The target was a hemerythrin-like domain-containing protein from Rhodocyclaceae, possibly a single domain of the full protein.

Target sequence: MHDYGIIRFGPQYHVGIAQVDQEHQQLFDIVGRIQHSLEQGGDDAQAEARRAVSELLEYTRTHFASEESLMAAAGYPELATHQDLHQELLHQVSDMEIRVEVGEPSASLDLSRFLANWLINHIQAADRRFGAFCEGRQQG

Starting nanobody (VHH), numbered sequentially along the chain like the target: EVKLVESGGGLVQPGGSLRLSCAASGSDFGFLLMGWYRQTPGKQRDLVADITKRGHTYYGDSVKGRFTISRDNTKNTVYLQMNSLKPEDTAVYYCYGLSLFFGEYWGQGTQVTVSS

Modelled complex:
């Protein structure tokens, strides 16, 4: 099921930290552009999807560094746990990049779906724990 | 079908020890994060401890120093050694797993009762 083909970042995905929520929005927007380009078809659409996949991967790395920096500044006790989750994703994505580079049919779509699913699960499991930590400090 | 199966719960006296185990069955994949939550009636589940695939651990404040989490990645199994048990540790303990692609998995829970 391609539930993320029309990607709209909404309140159900907010973790309550403005910078993190904005960066998550950007990730969803890039995923949506990849999927939209591939729906259009043709050689130009394939080239645009490849460029957008490269943008997605670079922004994912930037986002992880930004999020981890916020966690460090906040004294988040689960930072090392969170860093390990990020590193495992990056390892898995490197395997999928090879498929994109060798030109496998659907590789760009598969990678965009993979990252969309990962992003949803990561936000609702791990990132929300960080959001709750920050909210508890504000109220304490 | 992927299932998390807990074992090792039971009745123990205060000051005693118990070892919980949780194995993932039906899974070709490993879990990024495995751990234990606990719940008393009428309350939300509280994180007890978790451990990453690389071995980084986190412990809730109320169990730090008394509980030890470990995992065997080749068996997809997580363990919780609970020492110096107190009546307030009485709860249903749930195994938890986070997969890379398919999200969260929960066990059905095992009862731990600390009472004389």
């Amino acid at each position: 099921m391609h539930d993320y083909g029309i990607i709209r970042f909404g309140p159900q995905y907010h973790v309550g930290i403005a910078q993190v929520d904005q960066e998550h929005q950007q990730l969803f927007d890039i995923v949506g552009r990849i999927q939209h380009s591939l729906e259009q078809g043709g050689d130009d659409a394939q080239a645009e999807a490849r460029r957008a996949v490269s943008e997605l991967l670079e922004y994912t790395r930037t986002h992880f560094a930004s999020e981890e920096s916020l966690m460090a500044a906040a004294g988040y006790p689960e930072l090392a746990t969170h860093q390990d989750l990020h590193q495992e994703l990056l390892h898995q994505v490197s395997d999928m990049e090879i498929r994109v580079e060798v030109g496998e049919p659907s590789a760009s779509l598969d990678l965009s779906r993979f990252l969309a699913n990962w992003l949803i699960n990561h936000i609702q499991a791990a990132d929300r724990r960080f959001g709750a930590f920050c909210e508890g400090r504000q109220q304490g | 079908e992927v299932k998390l199966v807990e074992s090792g719960g039971g009745l123990v006296q205060p000051g005693g020890s118990l070892r919980l185990s949780c194995a993932a069955s039906g899974s070709d994949f490993g879990f990024l994060l495995m751990g234990w939550y606990r719940q008393t009636p009428g309350k939300q589940r509280d994180l007890v401890a978790d451990i990453t695939k690389r071995g980084h651990t986190y412990y809730g404040d109320s169990v730090k120093g008394r509980f030890t989490i470990s995992r065997d990645n080749t068996k997809n199994t997580v363990y919780l050694q609970m020492n110096s048990l107190k009546p307030e540790d009485t709860a249903v303990y749930y195994c938890y797993g986070l997969s890379l692609f398919f999200g969260e998995y929960w066990g059905q829970g095992t009862q731990v009762t600390v009472s004389s």

All structures and binding outcomes here were computed, and none was measured.

The first mutant changed the starting binder at two positions, Y58G/F101S. In CDR2, Y58 had rested against the target's loop residues P77 and E78. In CDR3, F101 had packed on target F114 and N117, with its backbone hydrogen-bonded to N121. The predicted outcome for binding was a large decline. The mutant could not be placed on the target with confidence. Glycine and serine cover far less surface than aromatic rings, so lost packing was the likely cause, though the two replacements could not be judged separately.

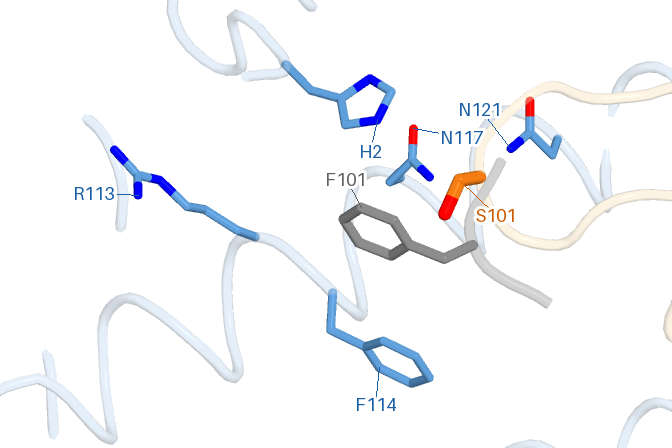
F101S near target F114, N117 and N121, with the old side chain in gray, the new one in orange and target residues in blue. These views use one predicted model apiece and draw its polar contacts as dashes; the text goes by what most predictions agree on, which may be fewer bonds.

Next came L32S/T57I. The binder's L32, in CDR1, had lain against target L85 and E88, while T57 in CDR2 had no consistent contact. Once these replacements were in the sequence, predicted affinity was much higher, and this mutant became the parent, the best design so far and the basis for further changes. S32 formed a hydrogen bond to E88, I57 stayed clear of the target, and binder L100 lost its contact with target F114. A small hydroxyl group plausibly suited the E88 carboxylate better than leucine had, but an indirect contribution from I57 could not be excluded.

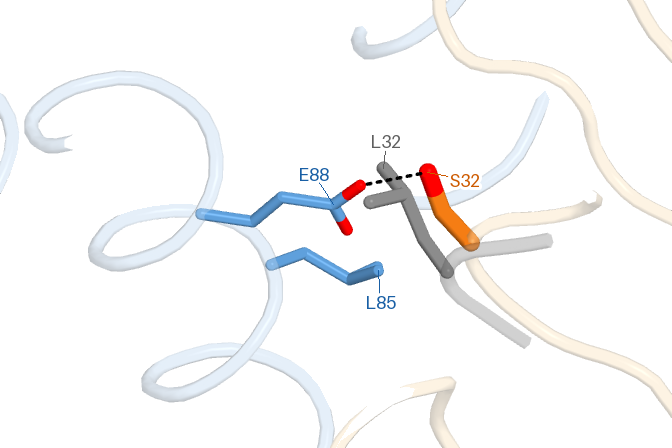
L32S beside target L85 and E88.

S32D/S99G replaced the serine bonded to target E88 and a CDR3 serine that only grazed target N121. Carrying this pair, the binder was predicted to bind worse than the parent. D32 put a negative charge next to E88, while G99 remained at the fringe of N121. Binder H56 gained contact with T81, but the salt bridge from binder R54 to target D84 and the backbone bond from F101 to N121 disappeared. Charge repulsion was a reasonable explanation, and glycine may also have loosened CDR3.

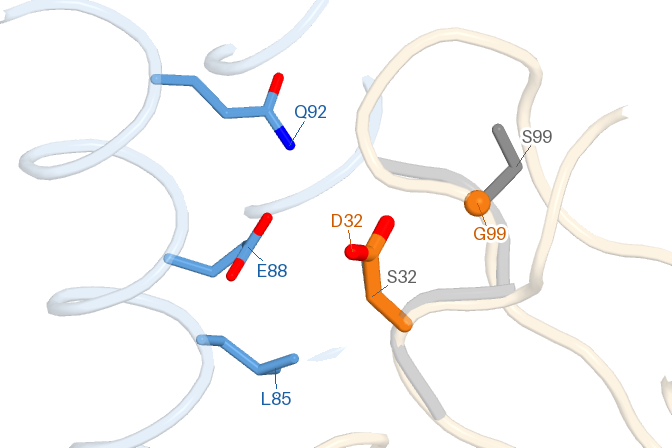
S32D/S99G with target L85, E88 and Q92.

Another pair of replacements was made in the parent, S32R/L100Y. S32 had its hydrogen bond to target E88, and L100 in CDR3 had packed on target W118 while bonding to N121 through its backbone. The predicted result was a steep decline in binding, with no reliable pose. Arginine could in principle have paired with E88, but both new side chains were larger than the old ones and faced the same part of the target. Either or both may have crowded it.

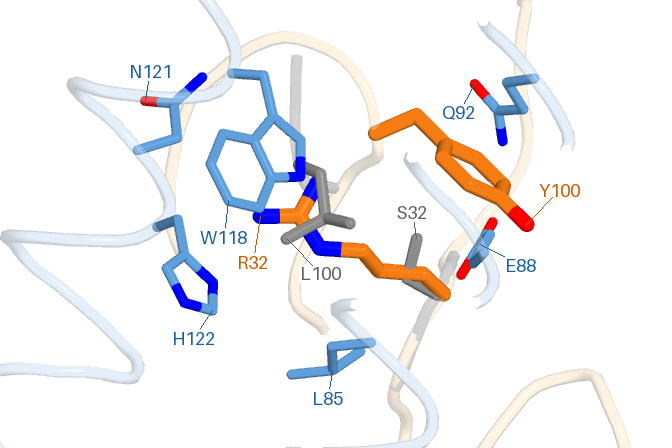
S32R/L100Y laid onto the parent's pose, with target L85, E88, W118, N121 and H122.

S32Q/Y58F altered the binder's hydrogen-bond partner for target E88 and the ring lying on target P77 and E78. With both in the sequence, predicted affinity was about the same, and the parent was kept. Q32 packed against E88 without the hydrogen bond, and F58 retained the tyrosine's contacts. Binder L100 picked up target H122, while the salt bridge from binder K53 to E88 was lost. Unless opposing effects cancelled, position 32 tolerated a longer neutral polar side chain and position 58 did not need its hydroxyl.

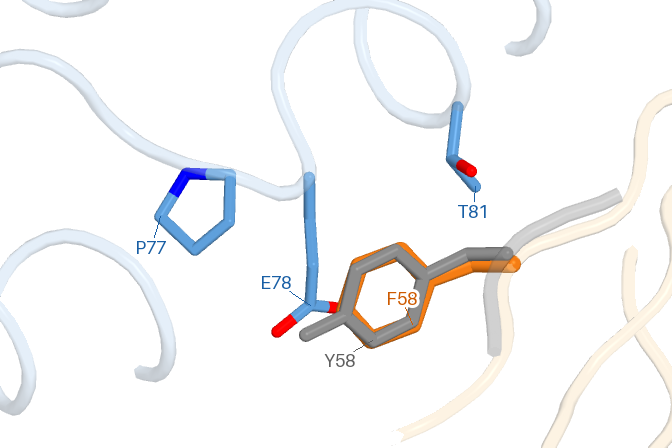
Y58F against target P77, E78 and T81.

F101N/G103Q lay entirely within CDR3. In the parent, F101 had packed on target F114 and made a backbone hydrogen bond to N121, which G103 only brushed. This mutant was predicted to bind far worse than the parent. N101 kept the backbone bond but gave up F114, and Q103 added no firm contact. The loop appeared to shift: binder L98 moved from target A125 to L85, F102 also met L85, and the L100 backbone bonded to Q92. The S32–E88 hydrogen bond and R54–D84 salt bridge were lost too. Removing the ring, replacing the glycine or both could have been responsible.

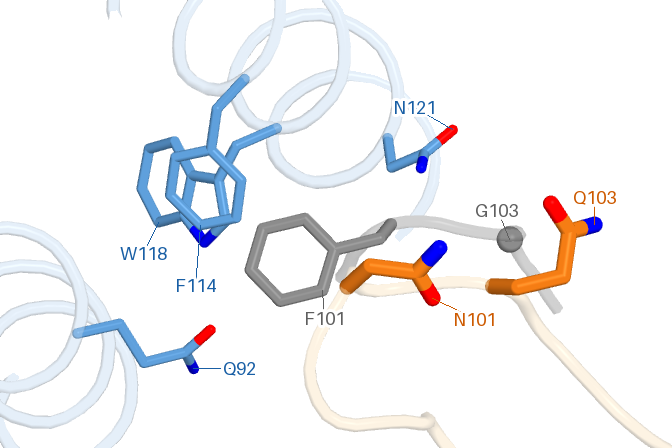
F101N/G103Q with target Q92, F114, W118 and N121.

A single change was then made to the binder's CDR1, L33D, at a leucine that had packed on target T81. The predicted outcome was a large drop in binding, and no trustworthy pose emerged. Aspartate is costly to bury without a partner, and this stretch of the target already carried the acidic D84 and E88. The position probably called for a nonpolar side chain.

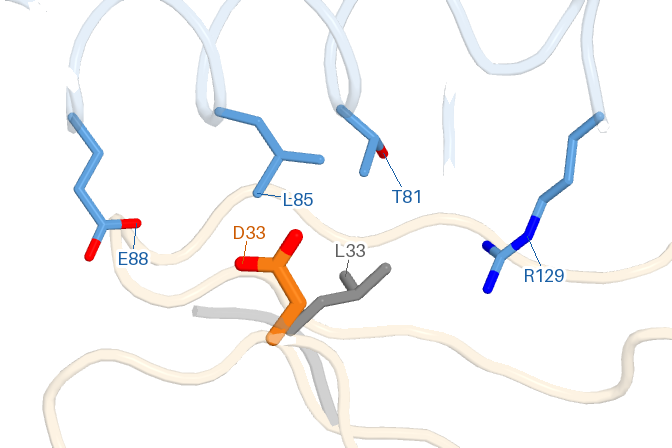
L33D laid onto the parent's pose, with target T81, L85, E88 and R129.

D50L replaced a CDR2 aspartate in mixed surroundings, salt-bridged to target R129 but close to the like charge of target E78. Once leucine was in the sequence, predicted affinity was much lower. L50 made only glancing contact with either residue. The salt bridge was apparently worth more than any relief from repulsion, and the leucine offered little packing in return.

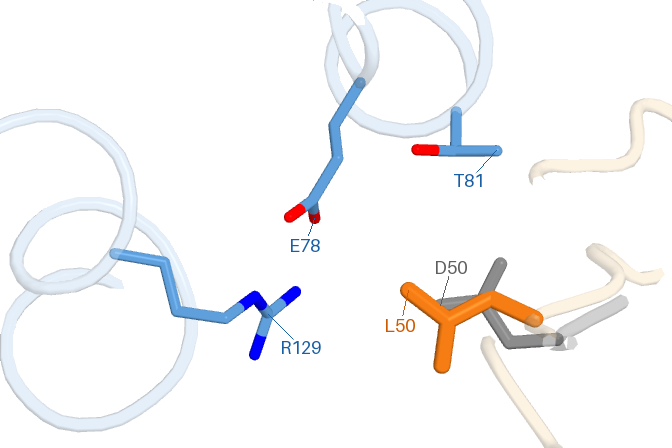
D50L with target E78, T81 and R129.

G103L put a side chain on the CDR3 glycine at the edge of target N121, with no other change. Carrying it, the binder was expected to bind far worse than the parent. L103 itself hardly met the target, but its neighbors rearranged. Binder L98 left A125, L100 left W118 and bonded to Q92 through its backbone, and F102 moved onto L85 and W118. S32 also lost its bond to E88. The resemblance to F101N/G103Q suggested that glycine allowed a loop shape that larger residues disturbed.

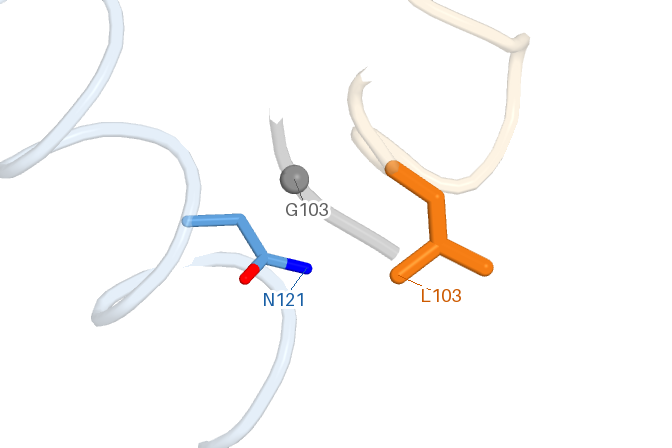
G103L beside target N121.

The binder next received S32D/G103T, again replacing the serine bonded to target E88 and the glycine near target N121. The computed outcome for binding was a sharp decline. D32 sat close to the like-charged E88, and T103 had no lasting contact. Once more binder F102 settled on L85 and W118 and L98 left A125, while the L100 backbone gained a bond to W118. The D50–R129 and R54–D84 salt bridges both broke. Repulsion and a distorted CDR3 may each have contributed, in keeping with the earlier mutants at these positions.

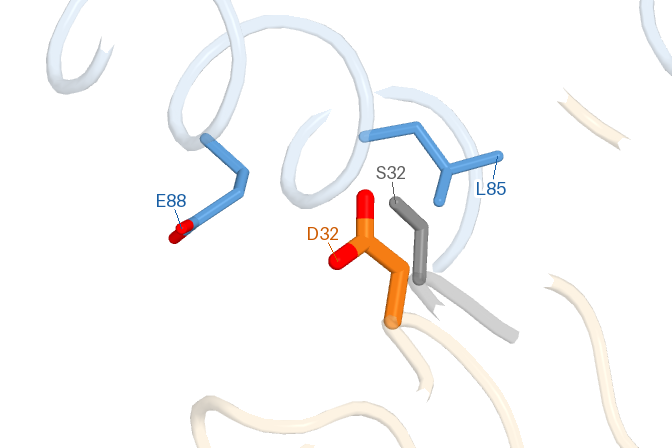
The S32D replacement of this mutant, with target L85 and E88.

F102P changed a CDR3 phenylalanine that had only skimmed target N121. With proline in the sequence, predicted affinity was lower. P102 made a backbone hydrogen bond to N121, but the neighboring F101 lost its own. Proline restricts the backbone and has no amide hydrogen, so it may have strained this part of the loop, although the exchange of bonds did not by itself explain the decline.

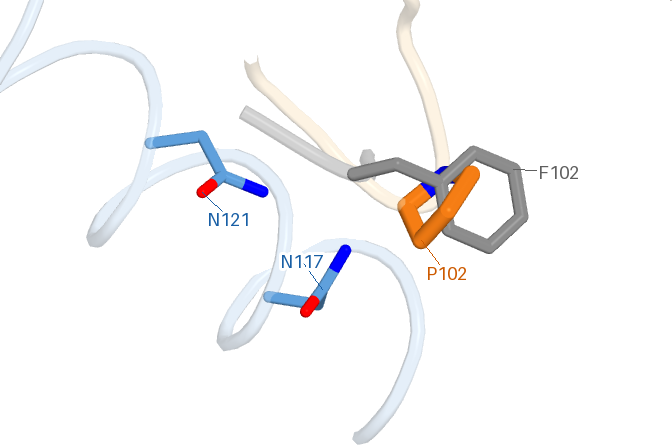
F102P near target N117 and N121.

In R54P/Y96F, the CDR2 arginine had both packed on target D84 and formed a salt bridge with it, whereas Y96 at the base of CDR3 had slight contact with target A125. This mutant was predicted to bind much like the parent and was not carried forward. P54 still lay against D84 without the salt bridge, and F96 lightly touched R129. The charge at position 54 seemed dispensable, perhaps because binder T52 also served as a hydrogen-bond partner for D84.

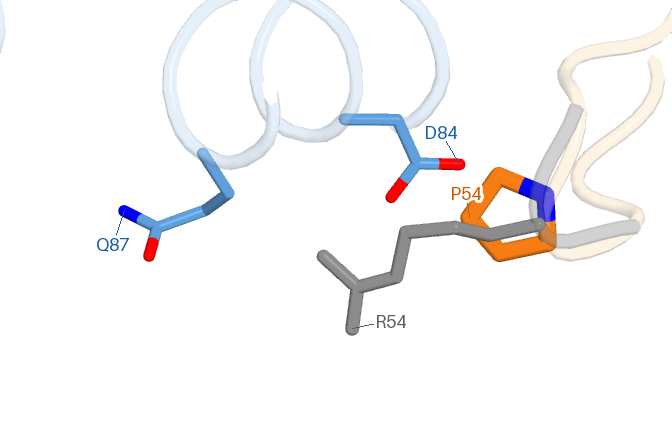
R54P with target D84 and Q87.

Two basic residues were introduced into the binder with S32R/T52K. S32 had bonded to target E88, and T52 in CDR2 had packed on target T81 and D84 while hydrogen-bonding to D84. The predicted outcome was a large decline in binding, and the modelled pose was unreliable. Although the charges complemented this acidic helix, the long side chains may not have fitted where short hydroxyl residues had been. Arginine at position 32 had now accompanied two such failures, but it was never tested alone.

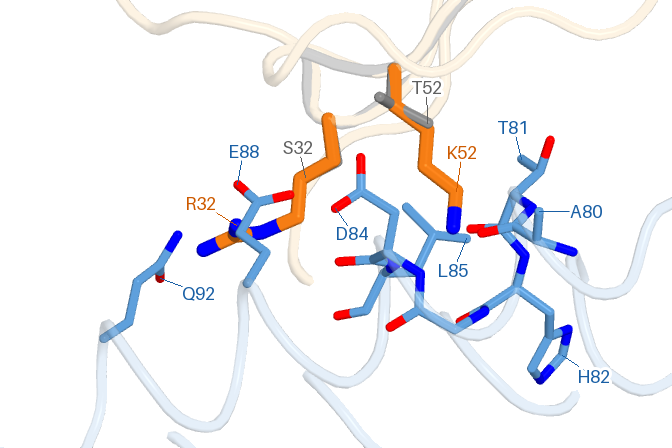
S32R/T52K laid onto the parent's pose, with target T81, D84, L85 and E88.

L100Q replaced the CDR3 leucine that packed on target W118 and bonded to N121 through its backbone. Once glutamine was in the sequence, predicted affinity was higher, and this mutant became the new parent. Q100 preserved both interactions and also packed on L85. It added hydrogen bonds to the side chains of E88, W118 and H122 and to the backbone of L85. The site evidently held polar groups that leucine could not satisfy, and a slender side chain ending in an amide, able to donate and accept hydrogen bonds, probably matched them well.

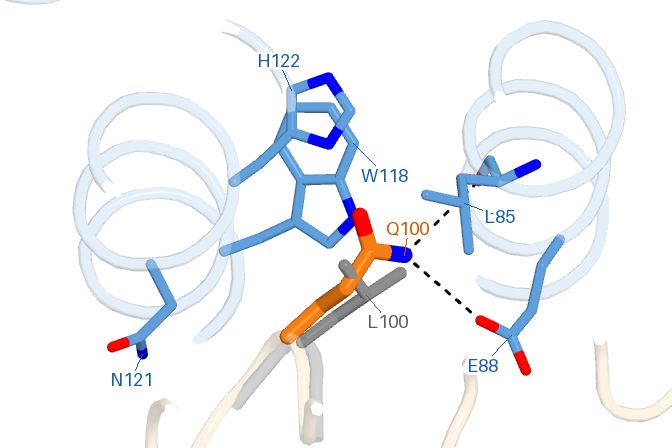
L100Q among target L85, E88, W118, N121 and H122.

E104W was made in the new parent, at a CDR3 glutamate that had rested on target A125. Carrying tryptophan, the binder was predicted to bind far worse than the parent. W104 still packed on A125, and the only contact lost was between binder F102 and target M1. That did little to explain so large a drop. The ring's bulk or the loss of a negative charge near target R129 may have mattered.

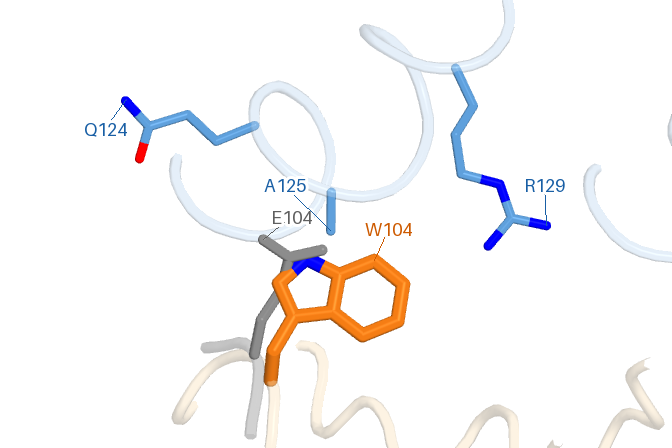
E104W with target Q124, A125 and R129.

The best design overall carried L32S/T57I/L100Q. It was predicted to bind far better than the starting nanobody, and its interface was modelled with confidence.

Final sequence: EVKLVESGGGLVQPGGSLRLSCAASGSDFGFSLMGWYRQTPGKQRDLVADITKRGHIYYGDSVKGRFTISRDNTKNTVYLQMNSLKPEDTAVYYCYGLSQFFGEYWGQGTQVTVSS

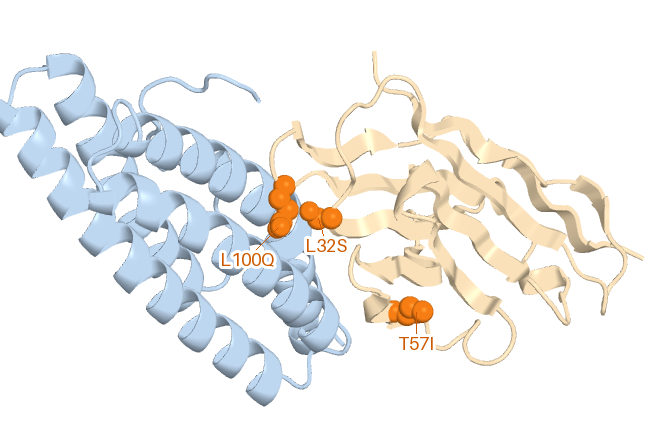
The final complex, with the target in pale blue, the binder in pale orange and the side chains that differ from the start as orange spheres.

Against this target, the predictions favored neutral polar binder residues around target E88. The clearest case was glutamine at position 100, which reached the site formed by L85, E88, W118 and H122. Serine at position 32 also suited E88, though it arrived together with T57I, and glutamine there appeared tolerable. Aspartate at position 50 was favored for pairing with target R129, and leucine was preferred to aspartate at position 33, by T81. With less certainty, since they were only changed in pairs, the models supported a short hydrogen-bonding residue at position 52 for D84, an aromatic ring at 58 for P77 and E78, and another at 101 for F114 and W118. The binder's salt bridges from K53 and R54 seemed less important.

The predictions also favored preserving the shape of CDR3, with glycine at position 103, backbone bonds from positions 100 and 101 to target N121, and L98 and E104 against target A125. They argued against acidic residues at binder positions 32 and 33, leucine at 50, proline at 102 and tryptophan at 104. Long basic side chains at 32 and 52 and tyrosine at 100 were also suspect, although none was tested on its own.